A binder for this site on the CinA C-terminal domain-containing protein from Sporocytophaga faces a mixed chemical problem. Greasy side chains on two helical stretches lie beside charged groups and a short loop with exposed backbone. Covering the greasy parts sheds water, but any polar group covered along with them needs a new partner.

The target sequence is: MSSVYEDLEKIRDILVSNDKTLSVAESVTGGNIQALFASVPMALDFYQGGITTYNIGQKVKHLGVEPIHASKFNSVSDKVARELAFGVIKLFMSDFSIAVTGYVGPDENNDSGKPIAFVSISYITNEKLSEVYQEKIEYDLMARDEVQKYFAECAINIFCQYLSRTFNKH

The starting binder, an 83-residue miniprotein, is: SFFFLLKDEKMFEIFMLAILRLRRLLRDGEIDEAKEQIEIMNEYVGDSVSVDEVFENVSDFLDISDKEKFKIFYREYKASNGQ

Here is the predicted structure of the unmutated complex.
Amino acid sequence: MSSVYEDLEKIRDILVSNDKTLSVAESVTGGNIQALFASVPMALDFYQGGITTYNIGQKVKHLGVEPIHASKFNSVSDKVARELAFGVIKLFMSDFSIAVTGYVGPDENNDSGKPIAFVSISYITNEKLSEVYQEKIEYDLMARDEVQKYFAECAINIFCQYLSRTFNKH
Amino acid sequence: SFFFLLKDEKMFEIFMLAILRLRRLLRDGEIDEAKEQIEIMNEYVGDSVSVDEVFENVSDFLDISDKEKFKIFYREYKASNGQ
């Protein structure tokens, strides 16, 4: 299993060599994905930045998330993750985006208390914006205080795997 | 007031965010998505708010340029849904 730092460097190398850029939208991960991408040597060559929208109002106002669906699902669904990913591409004018929304532990809208996250990867080319990959992550029986970091590292690995499949086939 | 018609403060807050999203969609020329947003809003409020009251509330949140785009869109939406 590659380390998060190996994944970050591979993402950089693939994106830079293909003249592509990245932006990041976070909620539950609190900025951990953004911090990891900003730590990569030569991040300016591909990383446009990111945003953490921590409530429905901010998701709607800054990223254009549909608030009625978001309210129904407490912002935790594949549709919300996709809308976050679409919004952040438009906000930062990047080629790719990663978006994450989920639960890191117990709250009134997550009765099981099980950490879950939805990851969306989106891409725009020739003005066509689409979600090119999505995944639901579940995190069983581990300490809540490290869940944000775990989900951030999973999202980065998922993106690295996606890029490797997409660009290394050629 | 529009809040009174909805009779739920949380529902009102979410509906106002939906109006904000609709304004952005119209400003960006995303007409198909704006139609979807109106349908979602109508379903959310049911029979508690008339179509004319939806238009009135959206126009209060729009600047002059956006108001004209919305008026055109809204007339087409009403025509396509029958009156």

All structures and outcomes here are computed, and none has been measured. Each design makes one substitution in the binder and is compared with the working design, the best so far.

At the start, the binder's second helix lays Ile14, Leu17 and Leu20 across the target's helical stretches, while Arg21 and Arg24 hydrogen-bond to target backbone. From the third helix, Gln37, Ile40 and Tyr44 cover target Glu66 and Ile68.

Could you say whether glutamate in place of Ile64 tends to improve or spoil predicted binding?

Prediction: It tends to improve it. This position, in the binder's fifth helix, has no steady target contact with either side chain. Elsewhere, binder Met41 comes to rest against target Ile68. Any benefit is presumably indirect, perhaps through how the binder's helices settle. Glu64 enters the working design.

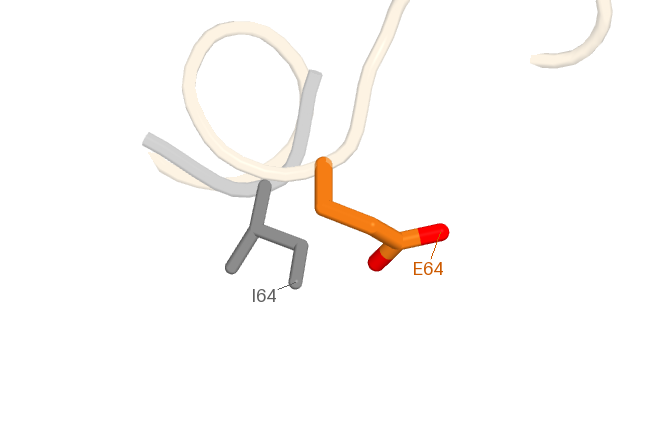
Glutamate (orange) in place of Ile64 (gray), with the old binder laid onto the new pose and no target residue (blue in the close-ups) near enough to draw. Only one of the repeated predictions is pictured each time, with dashes for its possible hydrogen bonds; the text follows the consensus of the predictions, so the two can differ.

Is phenylalanine in place of Tyr44 a favourable change for modelled binding?

Prediction: Neutral, neither favourable nor harmful. Both rings lie against target Ile68 from the third helix, which suggests that the tyrosine hydroxyl adds little. The working design keeps Tyr44.

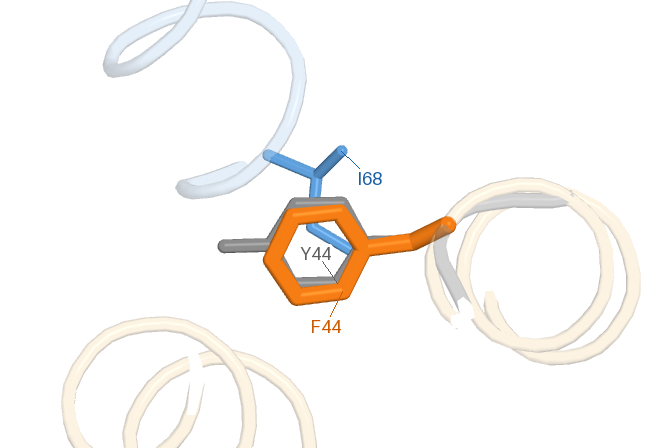
Phenylalanine in place of Tyr44, with target Ile68.

Is valine in place of Met41 likely to hurt the modelled interaction?

Prediction: Yes, it likely hurts it. Methionine reaches from the third helix to target Ile68, which the shorter valine only grazes. Binder Arg24 gains contact with target Lys61, apparently without compensating. Lost reach may matter, as may valine's poorer fit to a helix. Met41 stays.

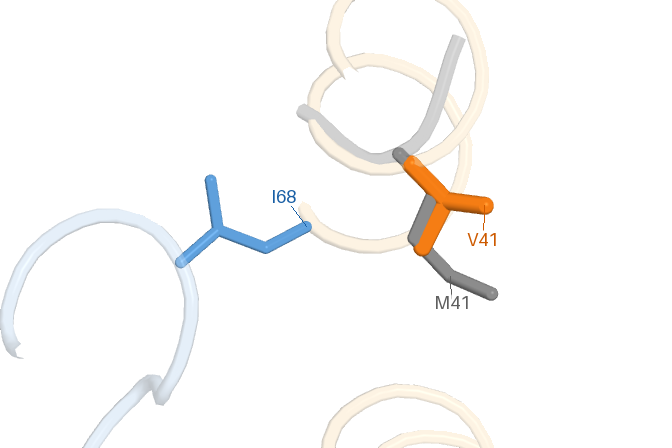
Valine in place of Met41, with target Ile68.

Would you keep or drop the design with phenylalanine in place of Gln37?

Prediction: Drop it; binding suffers. Glutamine, on the third helix, hydrogen-bonds to target Glu66, whereas the ring touches that residue but offers its carboxylate no donor. Binder Ile40 also loses target Glu66, and Met41 loses target Ile68, although Arg24 gains a backbone hydrogen bond to target His62 and contacts with Leu63 and Gly64. The missing bond to Glu66 is a plausible cause amid this wider shift.

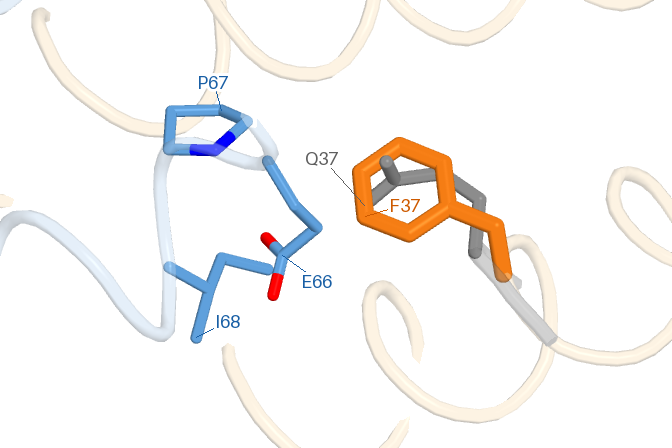
Phenylalanine in place of Gln37, with target Glu66, Pro67 and Ile68.

Could isoleucine in place of Leu17 cost the binder some of its predicted grip?

Prediction: Yes, the grip loosens. From the second helix, leucine touches target Gly57, Val60 and Pro67. Isoleucine misses Gly57, while binder Arg21 picks up target Val60 and Val65. The isomers are similarly greasy, so shape is the likely issue: branching next to the backbone may keep isoleucine from the surface that glycine leaves open. Leu17 stays.

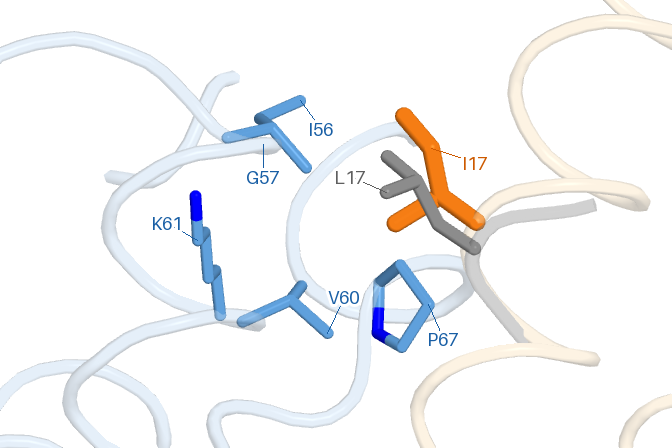
Isoleucine in place of Leu17, with target Ile56, Gly57, Val60, Lys61 and Pro67.

Might the design with methionine in place of Arg24 be expected to bind more poorly?

Prediction: No; it should bind better. In the working design, this second-helix arginine no longer makes its starting hydrogen bonds and only skims the target from Val60 to Gly64. Methionine brushes target Val60, Lys61 and Gly64, and binder Met41 slips off target Ile68. No new packing explains the gain, but removing a poorly paired positive charge near target Lys61 may help. Met24 joins Glu64 in the working design.

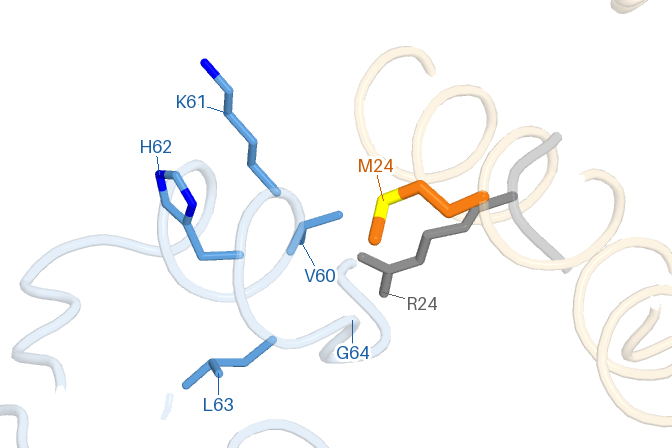
Methionine in place of Arg24, with target Val60, Lys61, His62, Leu63 and Gly64.

Does threonine in place of Ile40 tend to improve or spoil predicted binding?

Prediction: It seems to do neither. Isoleucine, on the third helix, spans target Glu66 and Ile68. The smaller, more polar threonine holds only Ile68, which binder Met41 now touches again. The contact with Glu66 from this position looks dispensable, or else is offset. Ile40 stays.

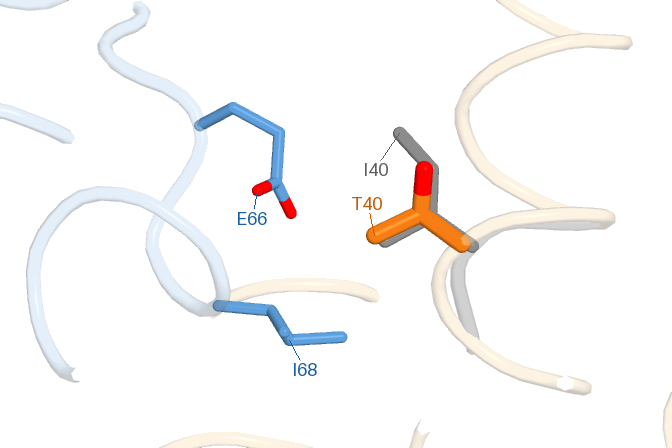
Threonine in place of Ile40, with target Glu66 and Ile68.

Could you say whether methionine in place of Leu20 is favourable for modelled binding?

Prediction: It is neutral. Leucine, on the second helix, lies against target Val60 and Lys61, and methionine keeps only Lys61. A lysine's long hydrocarbon stem can pair with either nonpolar side chain, which may be enough here. Leu20 stays.

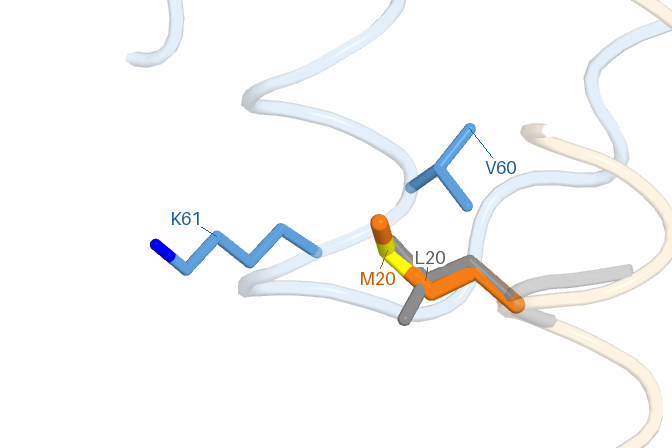
Methionine in place of Leu20, with target Val60 and Lys61.

Is threonine in place of Ile14 likely to hurt the modelled interaction?

Prediction: Yes, it probably does. In the working design, this second-helix isoleucine covers target Ile56, Pro67, Ile68 and Ser71. Threonine retains Ile68 and Ser71 and adds a hydrogen bond to the serine, but lets go of Ile56 and Pro67. An exposed bond, competing with water, seems a poor trade for that nonpolar cover. Ile14 stays.

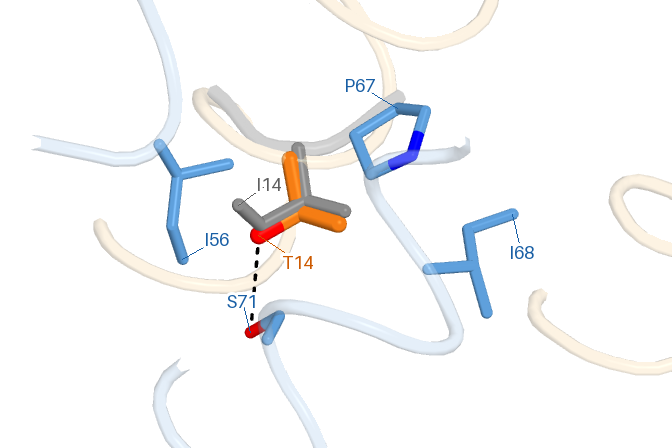
Threonine in place of Ile14, with target Ile56, Pro67, Ile68 and Ser71.

Would you keep or drop the design with methionine in place of Glu33?

Prediction: Either way; binding doesn't shift. Neither side chain makes steady contact with the target from this third-helix position, so the charge seems to matter little. The working design retains Glu33.

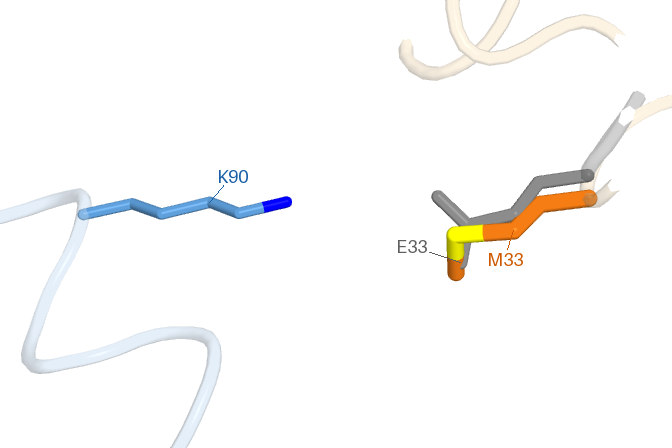
Methionine in place of Glu33, with target Lys90.

Could aspartate in place of Arg21 cost the binder some of its predicted grip?

Prediction: Yes, the grip loosens greatly. Arginine extends from the second helix to hydrogen-bond with the backbone of target Gly64 and lie along Glu66 and Pro67. Aspartate keeps only Pro67. It is short, cannot donate to a backbone carbonyl, and brings negative charge near target Glu66, all of which may contribute. Arg21 stays.

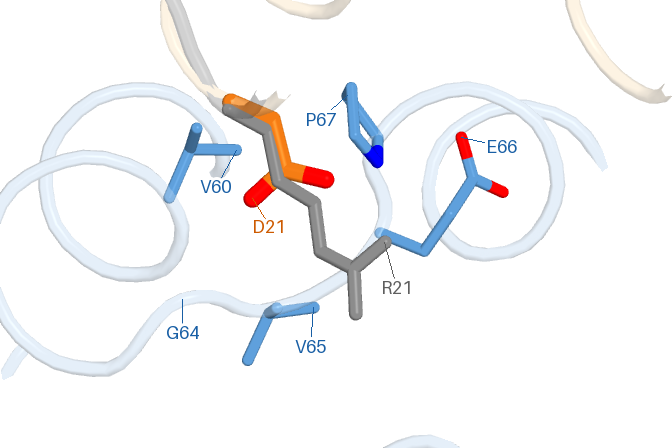
Aspartate in place of Arg21, with target Val60, Gly64, Val65, Glu66 and Pro67.

Might the design with leucine in place of Met24 be expected to bind more poorly?

Prediction: No; binding should be similar. Leucine brushes target Val60 and Lys61 as methionine does, though not Gly64, and binder Met41 regains target Ile68. That two uncharged side chains do equally well fits the idea that shedding arginine was what helped. Met24 stays.

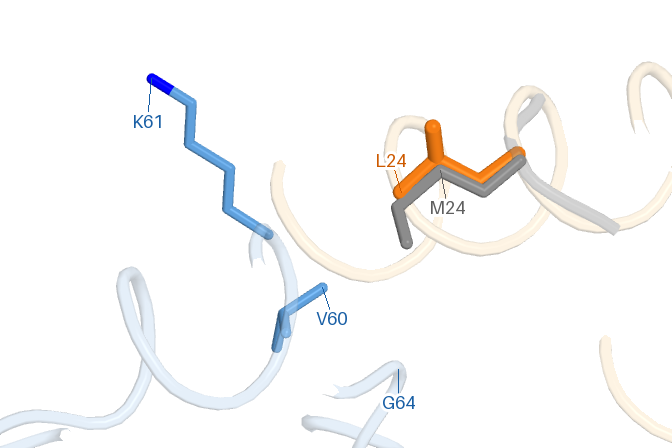
Leucine in place of Met24, with target Val60, Lys61 and Gly64.

Does methionine in place of Ala18 tend to improve or spoil predicted binding?

Prediction: It tends to spoil it, by a wide margin. Alanine, on the second helix, sits against target Ile68. Methionine touches Pro67 as well, but binder Ile14 loses target Ile56 and Pro67. The larger side chain probably acts as a wedge, lifting its neighbour off the surface. Ala18 stays.

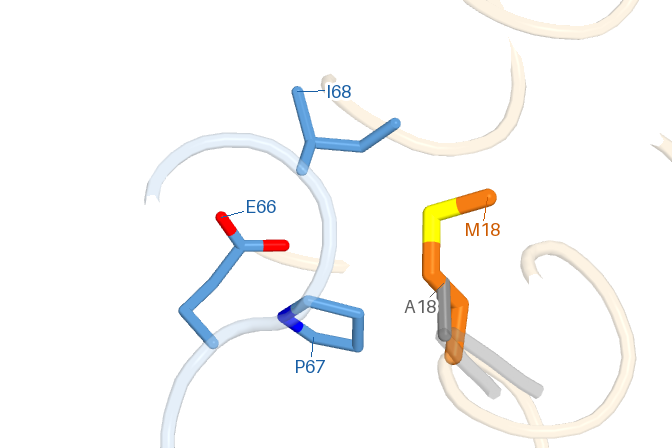
Methionine in place of Ala18, with target Glu66, Pro67 and Ile68.

Is valine in place of Ala18 a favourable change for modelled binding?

Prediction: No, unfavourable, though less so than methionine. Valine also adds target Pro67 to the contact with Ile68. Again binder Ile14 loses target Ile56 and Pro67, and now Leu17 loses Ile56 too. Even modest extra bulk appears to crowd this spot, so Ala18 remains.

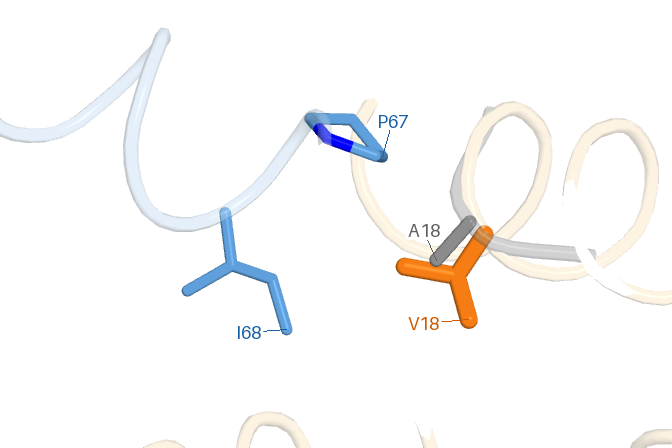
Valine in place of Ala18, with target Pro67 and Ile68.

Is tyrosine in place of Leu17 likely to hurt the modelled interaction?

Prediction: No, the interaction probably stays the same. In the current working design, leucine touches target Ile56, Gly57 and Pro67. Tyrosine gives up Ile56 but keeps the other two. Unlike isoleucine, it still reaches Gly57, supporting the inference that shape matters more than size here. Leu17 stays.

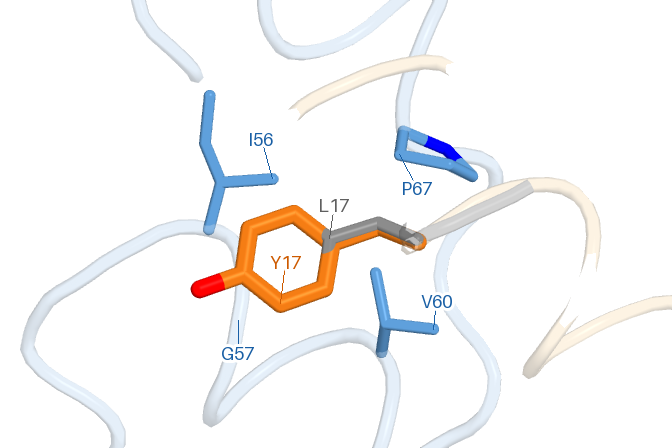
Tyrosine in place of Leu17, with target Ile56, Gly57, Val60 and Pro67.

Would you keep or drop the design with phenylalanine in place of Leu20?

Prediction: Either would do; binding holds level. Like methionine, the ring keeps target Lys61 and gives up Val60, and this time binder Arg21 also loses target Pro67. The position seems to accept varied nonpolar shapes. The working design keeps Leu20.

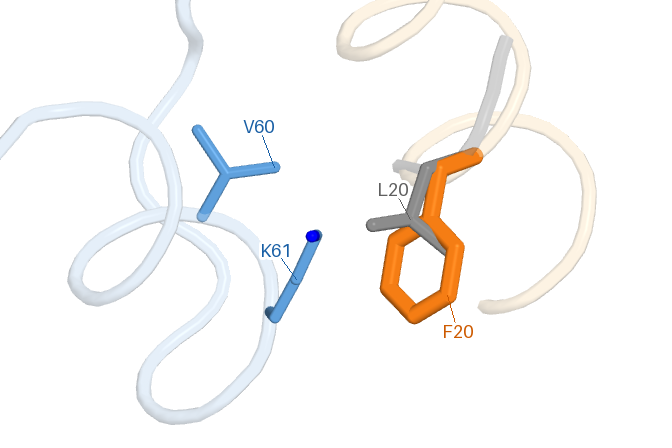
Phenylalanine in place of Leu20, with target Val60 and Lys61.

Could lysine in place of Arg21 cost the binder some of its predicted grip?

Prediction: Yes, it loosens, though less than with aspartate. Lysine preserves the positive charge, the hydrogen bond to target Gly64 and the contacts with Glu66 and Pro67, so the contacts do not explain the loss. Arginine's broad, flat guanidinium group may simply suit the loop better. Arg21 stays.

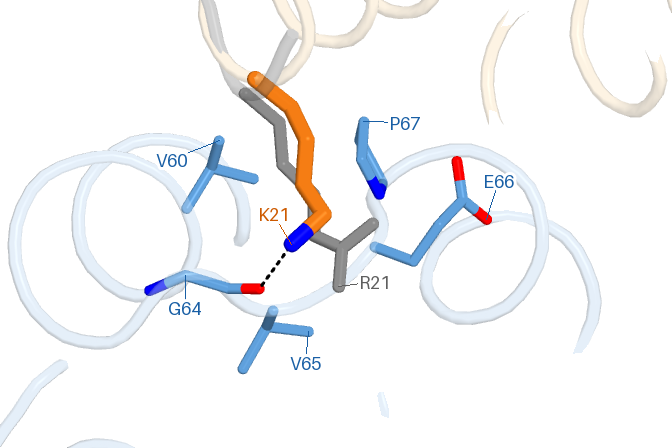
Lysine in place of Arg21, with target Val60, Gly64, Val65, Glu66 and Pro67.

Might the design with tryptophan in place of Tyr44 be expected to bind more poorly?

Prediction: Yes, poorer binding is expected. Tryptophan still rests on target Ile68, and binder Met41 regains that residue, so no lost contact accounts for the result. Since phenylalanine is tolerated, the bulkier double ring may fit awkwardly. Tyr44 stays.

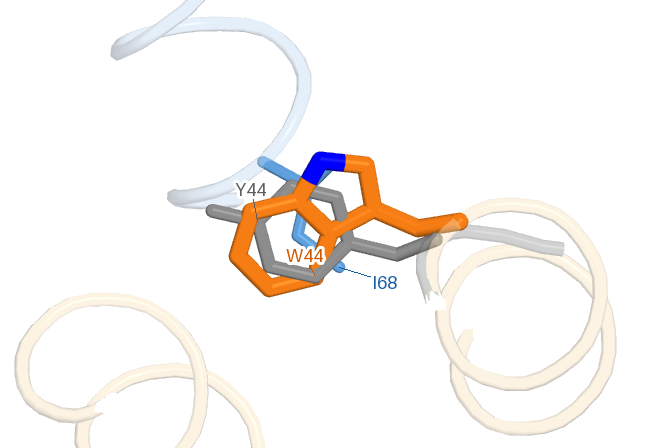
Tryptophan in place of Tyr44, with target Ile68.

The best design overall carries glutamate in place of Ile64 and methionine in place of Arg24. It is predicted to bind far better than the start, and its interface is modelled with confidence.

Its sequence is: SFFFLLKDEKMFEIFMLAILRLRMLLRDGEIDEAKEQIEIMNEYVGDSVSVDEVFENVSDFLDESDKEKFKIFYREYKASNGQ

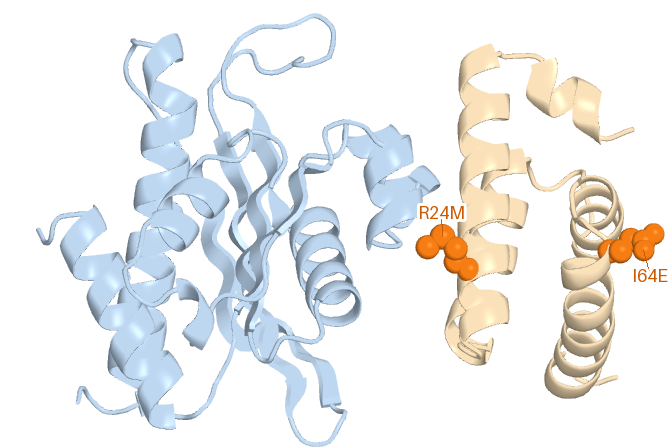
The final complex, with the target pale blue, the binder pale orange and the substituted side chains, Met24 and Glu64, as orange spheres.

The predictions favour a close nonpolar fit around target Ile56, Gly57, Pro67 and Ile68. On the binder, that means isoleucine's greasy bulk at position 14, a side chain that reaches target Gly57 at 17, such as leucine or tyrosine, and a small alanine at 18. A single aromatic ring at 44 covers target Ile68. Position 20 accepts several nonpolar residues against target Lys61, and position 40 tolerates threonine. Methionine is preferred to valine at 41, although its contact comes and goes.

At the target's loop, the predictions favour binder Arg21 for the Gly64 backbone and Gln37 for Glu66. Beside these, uncharged methionine or leucine suits position 24, and away from the interface glutamate is preferred to isoleucine at binder position 64. The changes they disfavour are extra bulk at 18, threonine at 14, isoleucine at 17, tryptophan at 44, phenylalanine at 37, and lysine or, above all, aspartate at 21.